The target is the type I-E CRISPR-associated protein Cse2/CasB from Pseudomonadota.

Target sequence: MDTTPDARKEQRKSFDAAVFAWWGEMQPAAEQEGKPNRRGELAELKRCKTLEELLLNPRFQALRRALQQTGFGGEAKYPAMAAIAGVLARVKQTTDVSFPAWLAQAKTNGDPRLGELRFRRLMSCKSLPEAFPALIRILPLADHTAPVAALAHDIYYWNDKTRQRWTFAYYDTLGE

Starting binder: MDRKEKLAKKFIKKFKKESNEEDFELYKPFILNALKHADPSMTEEEILDDIEFAYKFFKILRQ

Predicted structure:
Amino acid sequence: MDTTPDARKEQRKSFDAAVFAWWGEMQPAAEQEGKPNRRGELAELKRCKTLEELLLNPRFQALRRALQQTGFGGEAKYPAMAAIAGVLARVKQTTDVSFPAWLAQAKTNGDPRLGELRFRRLMSCKSLPEAFPALIRILPLADHTAPVAALAHDIYYWNDKTRQRWTFAYYDTLGE
Amino acid sequence: MDRKEKLAKKFIKKFKKESNEEDFELYKPFILNALKHADPSMTEEEILDDIEFAYKFFKILRQ
Repeated sequence: MDTTPDARKEQRKSFDAAVFAWWGEMQPAAEQEGKPNRRGELAELKRCKTLEELLLNPRFQALRRALQQTGFGGEAKYPAMAAIAGVLARVKQTTDVSFPAWLAQAKTNGDPRLGELRFRRLMSCKSLPEAFPALIRILPLADHTAPVAALAHDIYYWNDKTRQRWTFAYYDTLGE
Repeated sequence: MDRKEKLAKKFIKKFKKESNEEDFELYKPFILNALKHADPSMTEEEILDDIEFAYKFFKILRQ
């Protein structure tokens, strides 16, 4: 398998495109474009509170198939793909702001969208079964807004380096 | 017999033959769920792939 920098960049673009297309299929605009109405399937996906509950969900299966067609989705990544599906089901708007920076932004009352203690608790979730429930509870605090493709990629690679990058971005934004 | 009923019987026969008793009992709800949610455009191969994925994922979650 060719894993040159150019090949990795192309794979990332394919990952991002597949995620964004899948997310877009569930947005209200898709129905206006003549695509299937996914509102019932979206509602079912949003009821999943654990990774196990996603096991049989048809929208998760659709995401899994799309990602595997781009060369992602090996067995080690099954929990990550499920977490992406469940988290992105609760995202209504995309943004160019990184998610940790978005969480650190001050609300009208001056407090960050996600308080520092709760953010540190999220960073202590080293496994996806732990992180998924925490992430879905955070999305209402984020006004259901997240950088769709970037967030998916960070969940896909939910490792020490990703959590370190989130911590730097959160604290670089905090108090601004 | 409609398409989903034909596929259900085919998949049940396949996994009953190919699996031990414990695994076959796991496949039964996966088969029914995959067929319940299959779009008319999905091929037999795609539906089977969903069933096999669910089995593998279940095993990973139970480790």

All structures and binding outcomes here are computed predictions, and none has been measured.

What happens when the binder takes Met42Glu and Arg62Lys, given that Met42, in a loop, grazes the target's Arg65 and Arg62, in helix 3, has no steady partner? Predicted affinity is far lower, and the starting design stays. No reliable bound arrangement emerges. Glutamate might seem a good match for arginine, and the old contacts do not explain the loss.

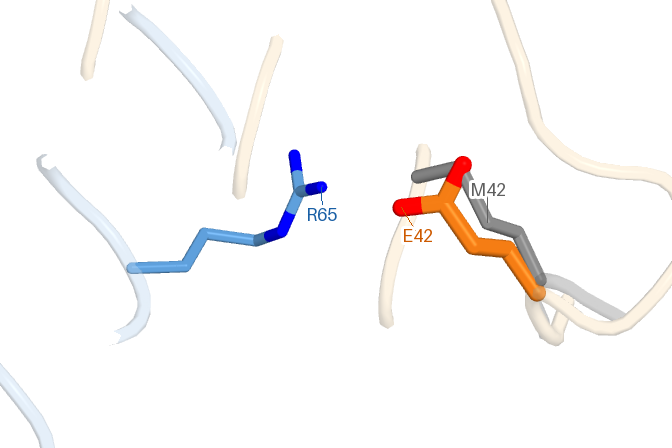
Met42Glu beside the target's Arg65, laid onto the earlier design's pose, with the old side chain gray, the new one orange and target residues blue. The close-ups each come from a single predicted structure, whose polar contacts are dashed; some don't hold up in repeat predictions, and the text doesn't count them.

The binder's Asn33, in helix 2, rests on the target's Leu56 and hydrogen-bonds to its backbone, while Phe53, in helix 3, lies against the target's Phe60, Gln61, Arg64, Tyr78 and Met81. How do Asn33Tyr and Phe53Trp fare? They make a much poorer predicted binder, with no dependable placement. Larger rings may crowd these sites, and tyrosine probably cannot reproduce asparagine's hydrogen bond.

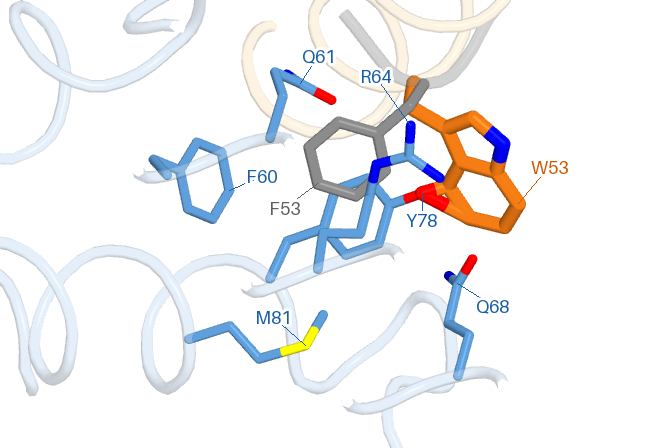
Phe53Trp among the target's Phe60, Gln61, Arg64, Tyr78 and Met81.

In binder helix 3, Ala54 only brushes the target's Leu55, Leu56 and Gln61, and Arg62 has no regular contact. What do Ala54Met and Arg62His do? This step is predicted to be helpful and gives the best design so far. Met54 packs against the target's Leu56, and His62 hydrogen-bonds to the target's Glu52. These gains seem to outweigh the binder's Asp50 leaving the target's Gln61 and its Leu61 leaving the target's Leu51, though neither swap can take sole credit.

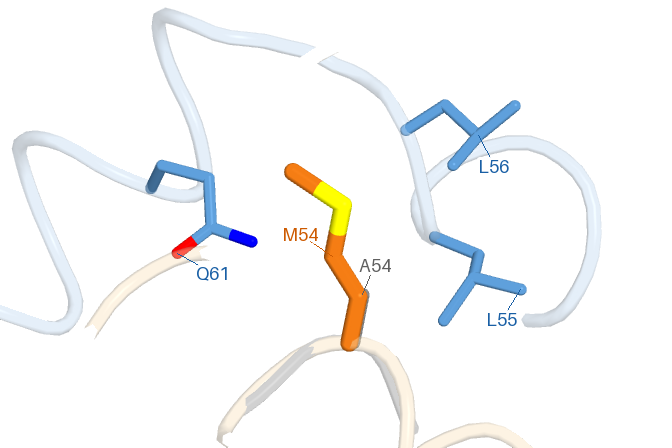
Ala54Met beside the target's Leu55, Leu56 and Gln61.

How does that design respond to Phe30Asn and Asp49Arg, where Phe30 in helix 2 covers the target's Leu55 and Leu56, and Asp49 in helix 3 forms a salt bridge with the target's Arg64? Predicted affinity is much lower, and the binder cannot be placed with confidence. Asparagine is likely a poor cover for leucines, and arginine would turn attraction into repulsion.

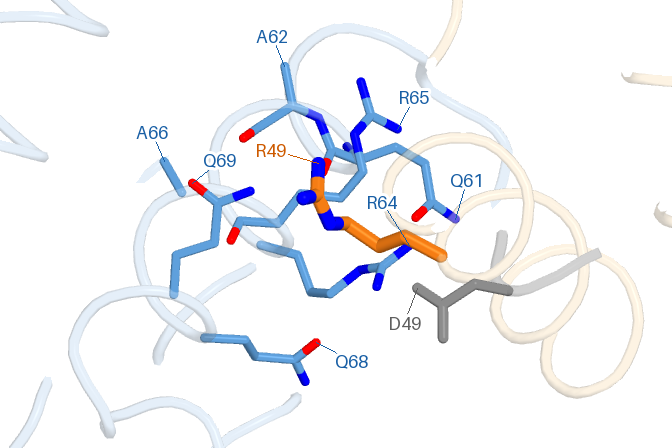
Asp49Arg near the target's Arg64 and Arg65, laid onto the earlier design's pose.

Along binder helix 3, Met54 meets the target's Leu56, Phe57 sits among the target's Leu55, Phe60, Tyr78, Pro79 and Ala82, and Ile60 touches the target's Glu75 and Tyr78. What follows from Met54Val, Phe57Ile and Ile60Lys? The step is predicted to be very harmful, leaving the complex uncertain. Shorter, branched side chains may underfill this largely nonpolar surface, whatever lysine might offer Glu75.

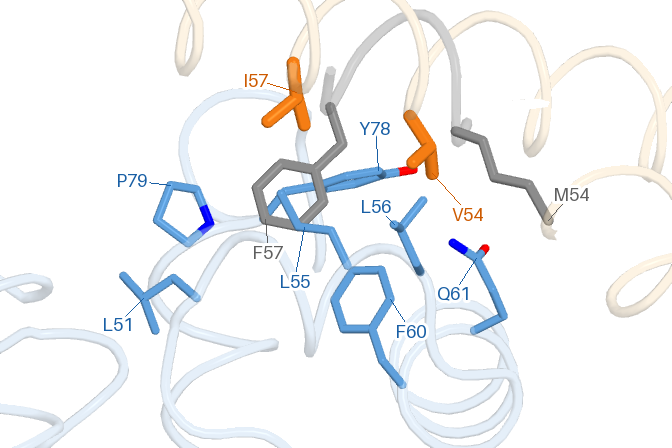
Phe57Ile and Met54Val near the target's Leu55, Leu56, Phe60 and Tyr78.

What about Pro29Ile, Met42Phe and Tyr55Phe, when the binder's Pro29 (helix 2) and Tyr55 (helix 3) have no steady partners and Met42 just reaches the target's Arg65? The result is a better predicted binder, and all three swaps carry forward. Phe42 packs on the target's Arg65, Ile29 grazes the target's Leu56, and the binder's Phe55 has no lasting contact. The binder's Leu61 also regains the target's Leu51. An aromatic face suits arginine's flat, charged end, which may explain part of the gain.

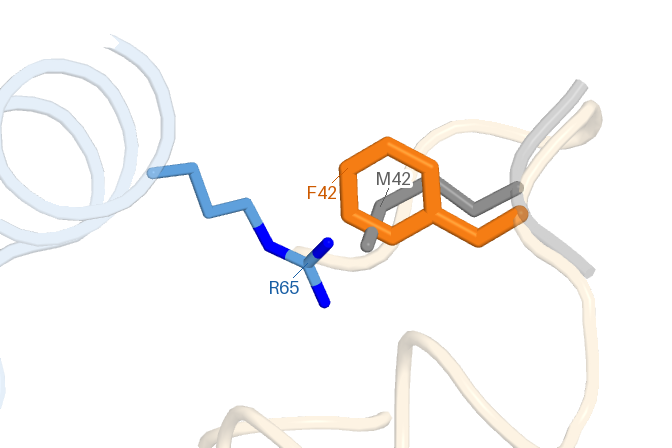
Met42Phe beside the target's Arg65.

The binder's His37, in helix 2, leans on the target's Pro58. In helix 3, Asp50 forms salt bridges with the target's Arg64 and Arg65, and Met54 now touches the target's Leu55 and Leu56. Where do His37Met, Asp50Tyr and Met54Leu lead? To far lower predicted affinity, with no trustworthy model of the complex. Removing the acid that serves those arginines is a plausible cause, although the other swaps may contribute.

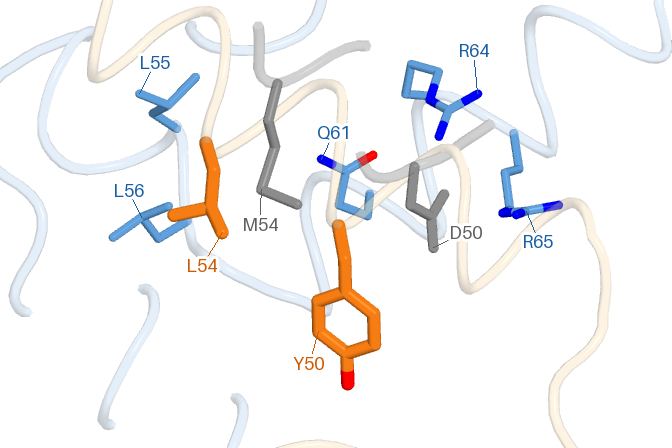
Asp50Tyr and Met54Leu near the target's Leu55, Leu56, Arg64 and Arg65, laid onto the earlier design's pose.

With the binder's His37 against the target's Pro58, and its Leu61 in helix 3 against the target's Leu51 and Glu52, what is the effect of His37Tyr and Leu61Phe? The pair is predicted to be very harmful, and the binder's position is unresolved. Both side chains grow, so either may exceed the room available.

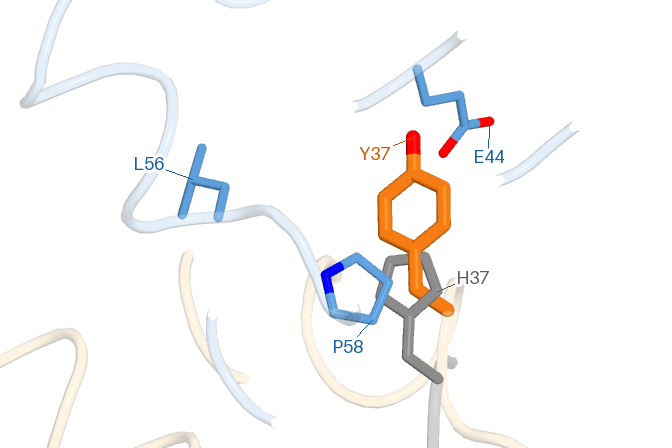
His37Tyr near the target's Glu44, Leu56 and Pro58.

How do Asn33Ile and Phe57Asn compare with the best design so far, in which Asn33 bonds to the backbone of the target's Leu56 and Phe57 nestles between the target's Leu55, Phe60 and Tyr78? The variant is a far poorer predicted binder and finds no convincing fit. Each site probably gets unsuitable chemistry: isoleucine's side chain cannot hydrogen-bond, and asparagine is small and polar for a greasy pocket.

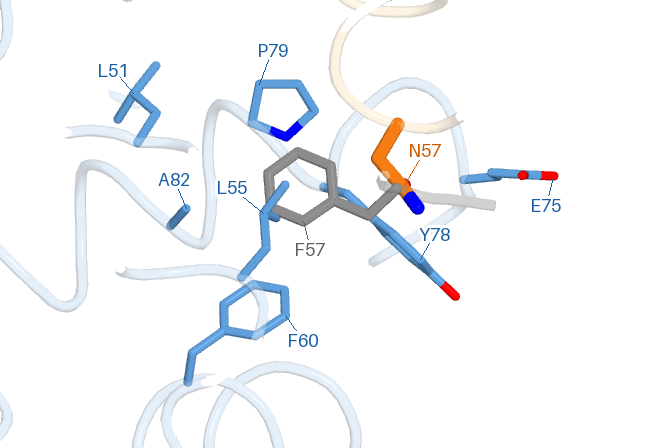
Phe57Asn among the target's Leu55, Phe60, Tyr78, Pro79 and Ala82.

The binder's Glu18, in helix 1, has no steady target contact, whereas Met54 lies on the target's Leu55 and Leu56. What comes of Glu18Ile and Met54Ile? Predicted affinity falls sharply, and no clear docking emerges. Branched isoleucine may fit the leucines less well than flexible methionine, but the swap in helix 1 could also disturb the binder's own fold.

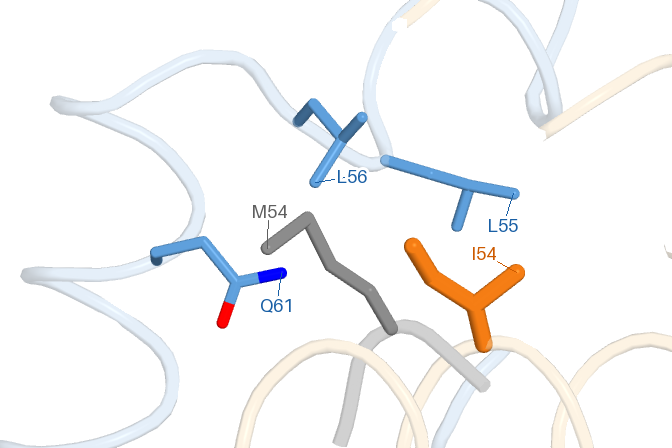
Met54Ile beside the target's Leu55, Leu56 and Gln61.

In binder helix 3, Glu46 has no consistent partner and Asp49 pairs with the target's Arg64. What do Glu46Trp and Asp49Thr bring? A much poorer predicted binder. Trp46 packs on the target's Arg65 and the binder's Lys56 reaches the target's Glu75, but Thr49 scarcely meets Arg64, and Met54 slips off the target's Leu56. The added packing apparently cannot repay the lost salt bridge and leucine contact.

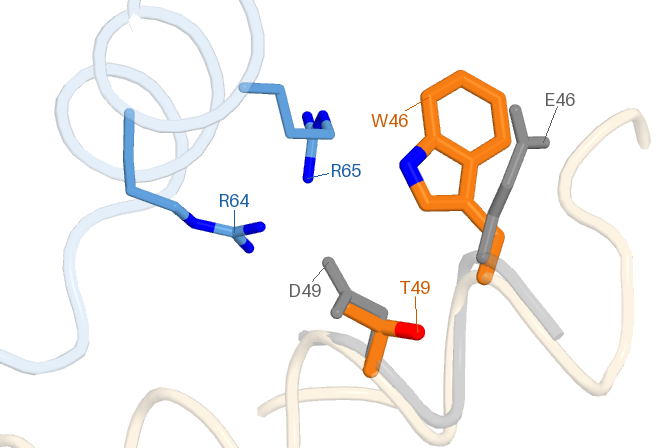
Asp49Thr and Glu46Trp beside the target's Arg64 and Arg65.

What if the swaps are Glu46Arg, at that same unpartnered position, and Phe53Leu, where the ring touches the target's Phe60, Gln61, Arg64 and Tyr78? Predicted affinity is far lower, and the binding arrangement is uncertain. Leucine offers less surface than the ring, and the new positive charge may be repelled by the target's nearby arginines.

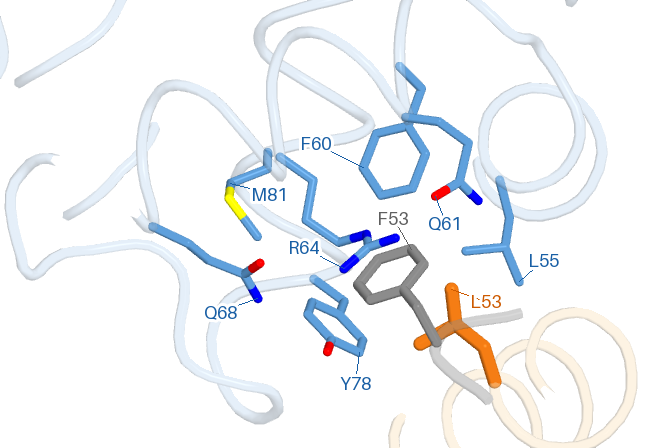
Phe53Leu among the target's Phe60, Gln61, Arg64 and Tyr78.

The binder's Asp50 pairs with the target's Arg64 and Arg65, while Met54 covers the target's Leu55 and Leu56. How does it fare with Asp50Ile and Met54Asp? This step is predicted to do great harm, with no credible complex. Moving the acid a turn along the helix probably deprives the arginines of a partner and presses a charge against leucines.

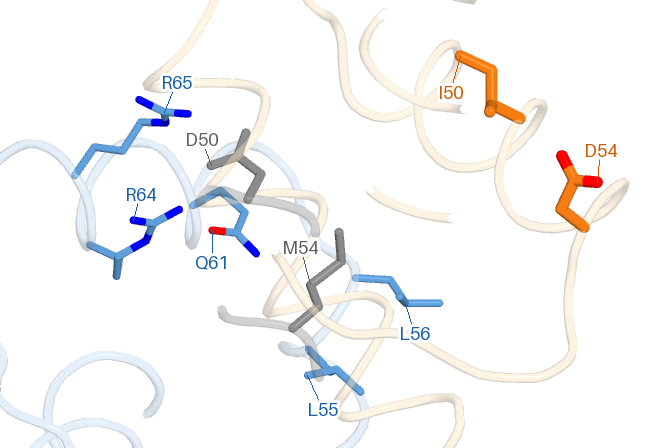
Asp50Ile and Met54Asp near the target's Leu55, Leu56, Arg64 and Arg65, laid onto the earlier design's pose.

And what of Glu46Asp with Asp50Leu, which shortens an unpartnered binder acid and replaces the one bridging the target's Arg64 and Arg65? The result is a far poorer predicted binder that cannot be reliably positioned. The mild swap at 46 suggests that losing Asp50 is the main cost, and that an acid one turn away is no substitute.

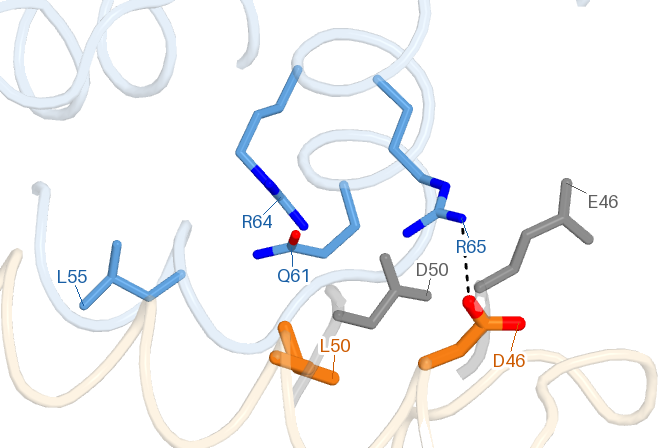
Asp50Leu and Glu46Asp near the target's Gln61, Arg64 and Arg65.

The binder's Phe30 and Met54 both lie on the target's Leu55 and Leu56, and its Phe53 meets the target's Phe60, Gln61, Arg64 and Tyr78. What happens with Phe30Tyr, Phe53Ala and Met54Ile? Predicted affinity is much lower. Tyr30 and Ile54 keep the leucine contacts, but Ala53 retains only Arg64 and Tyr78. The binder's Asp50 regains packing and a backbone hydrogen bond with the target's Gln61, and its Lys56 touches the target's Glu75. The gap left by the Phe53 ring seems the likeliest cause of the drop.

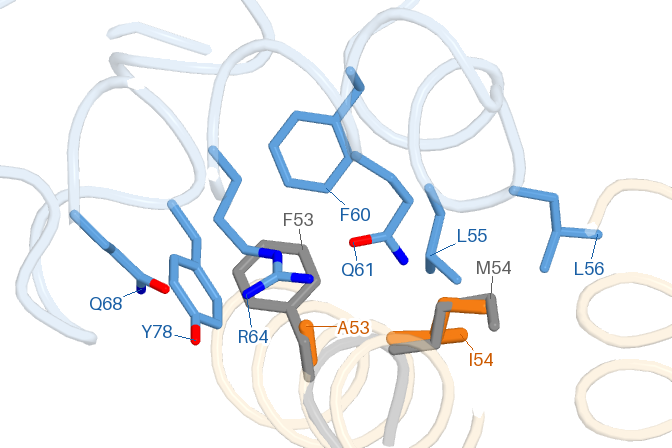
Phe53Ala and Met54Ile near the target's Leu55, Leu56, Phe60, Gln61 and Tyr78.

Neither the binder's Lys6, in helix 1, nor its Glu46 holds a steady target contact, so what do Lys6Arg and Glu46Thr do? Predicted affinity is higher, and this becomes the best design so far. Arg6 has no stable partner on the target, Thr46 only skims the target's Arg65, and the binder's Leu61 loses the target's Leu51. These contacts do not explain the gain.

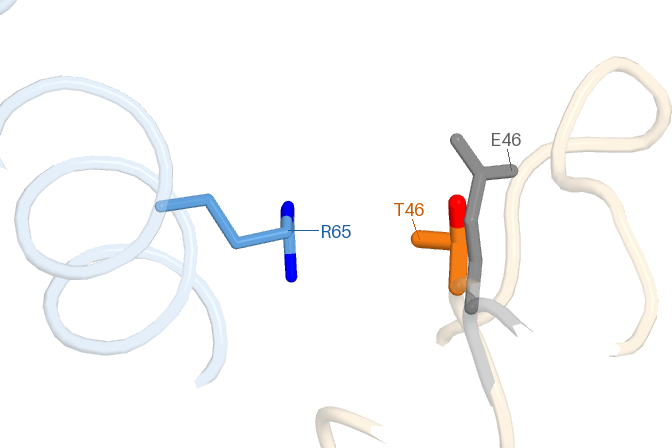
Glu46Thr beside the target's Arg65.

The binder's Lys56, in helix 3, now forms a salt bridge with the target's Glu75, and Phe53 still meets the target's Phe60, Gln61, Arg64 and Tyr78. What is the result of Phe53Leu and Lys56Tyr? The swaps are predicted to be very harmful, and no well-defined complex appears. Tyrosine cannot keep the salt bridge, and leucine may again be too small to replace the ring.

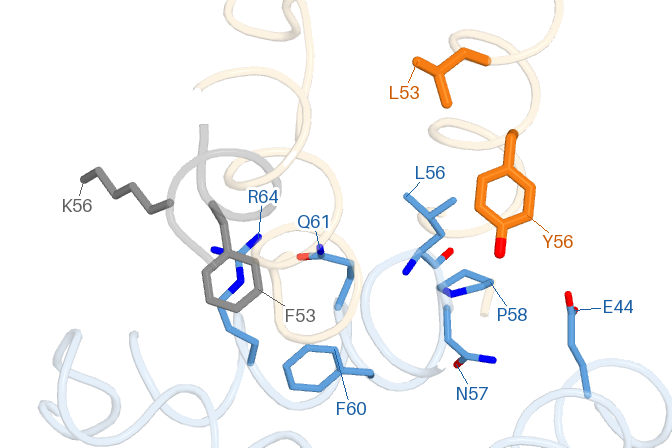
Phe53Leu and Lys56Tyr with the target's Phe60, Gln61 and Arg64, laid onto the earlier design's pose.

The best design overall carries Lys6Arg, Pro29Ile, Met42Phe, Glu46Thr, Ala54Met, Tyr55Phe and Arg62His. It is a far better predicted binder than the start, with a confidently modelled interface.

Final binder: MDRKERLAKKFIKKFKKESNEEDFELYKIFILNALKHADPSFTEETILDDIEFMFKFFKILHQ

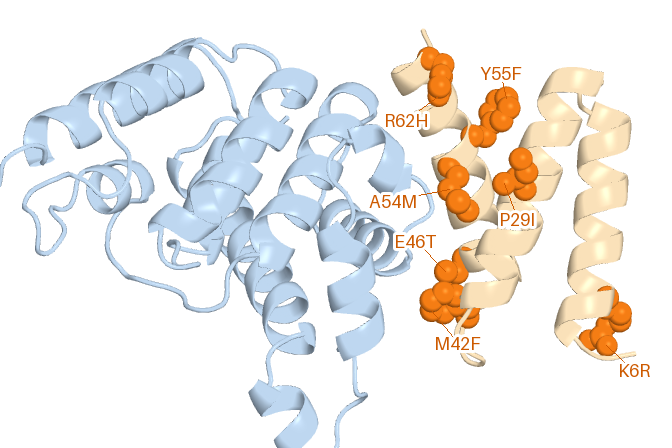
The whole final complex, with the target pale blue, the binder pale orange and side chains that differ from the start as orange spheres.

Against this target, the predictions favor a nonpolar center, carried mainly by binder helix 3. Phenylalanines at binder positions 53 and 57 pack around the target's Phe60 and Tyr78, while the binder's Phe30, Met54 and Phe58 cover the target's Leu55 and Leu56 patch. The binder's Ile60 and Leu61 extend the packing, and its His37 rests on the target's Pro58.

Around that center, they favor matched partners: acids at binder positions 49 and 50 for the target's Arg64 and Arg65, with an aromatic ring at 42 against Arg65. The binder's Asn33 serves the backbone of the target's Leu56, its Lys56 the target's Glu75, and its His62 the target's Glu52.

The predictions disfavor removing either acid, resizing the central rings, or placing small polar or charged side chains against the leucines. Because every step combined swaps, these preferences are inferences rather than separate tests of each position.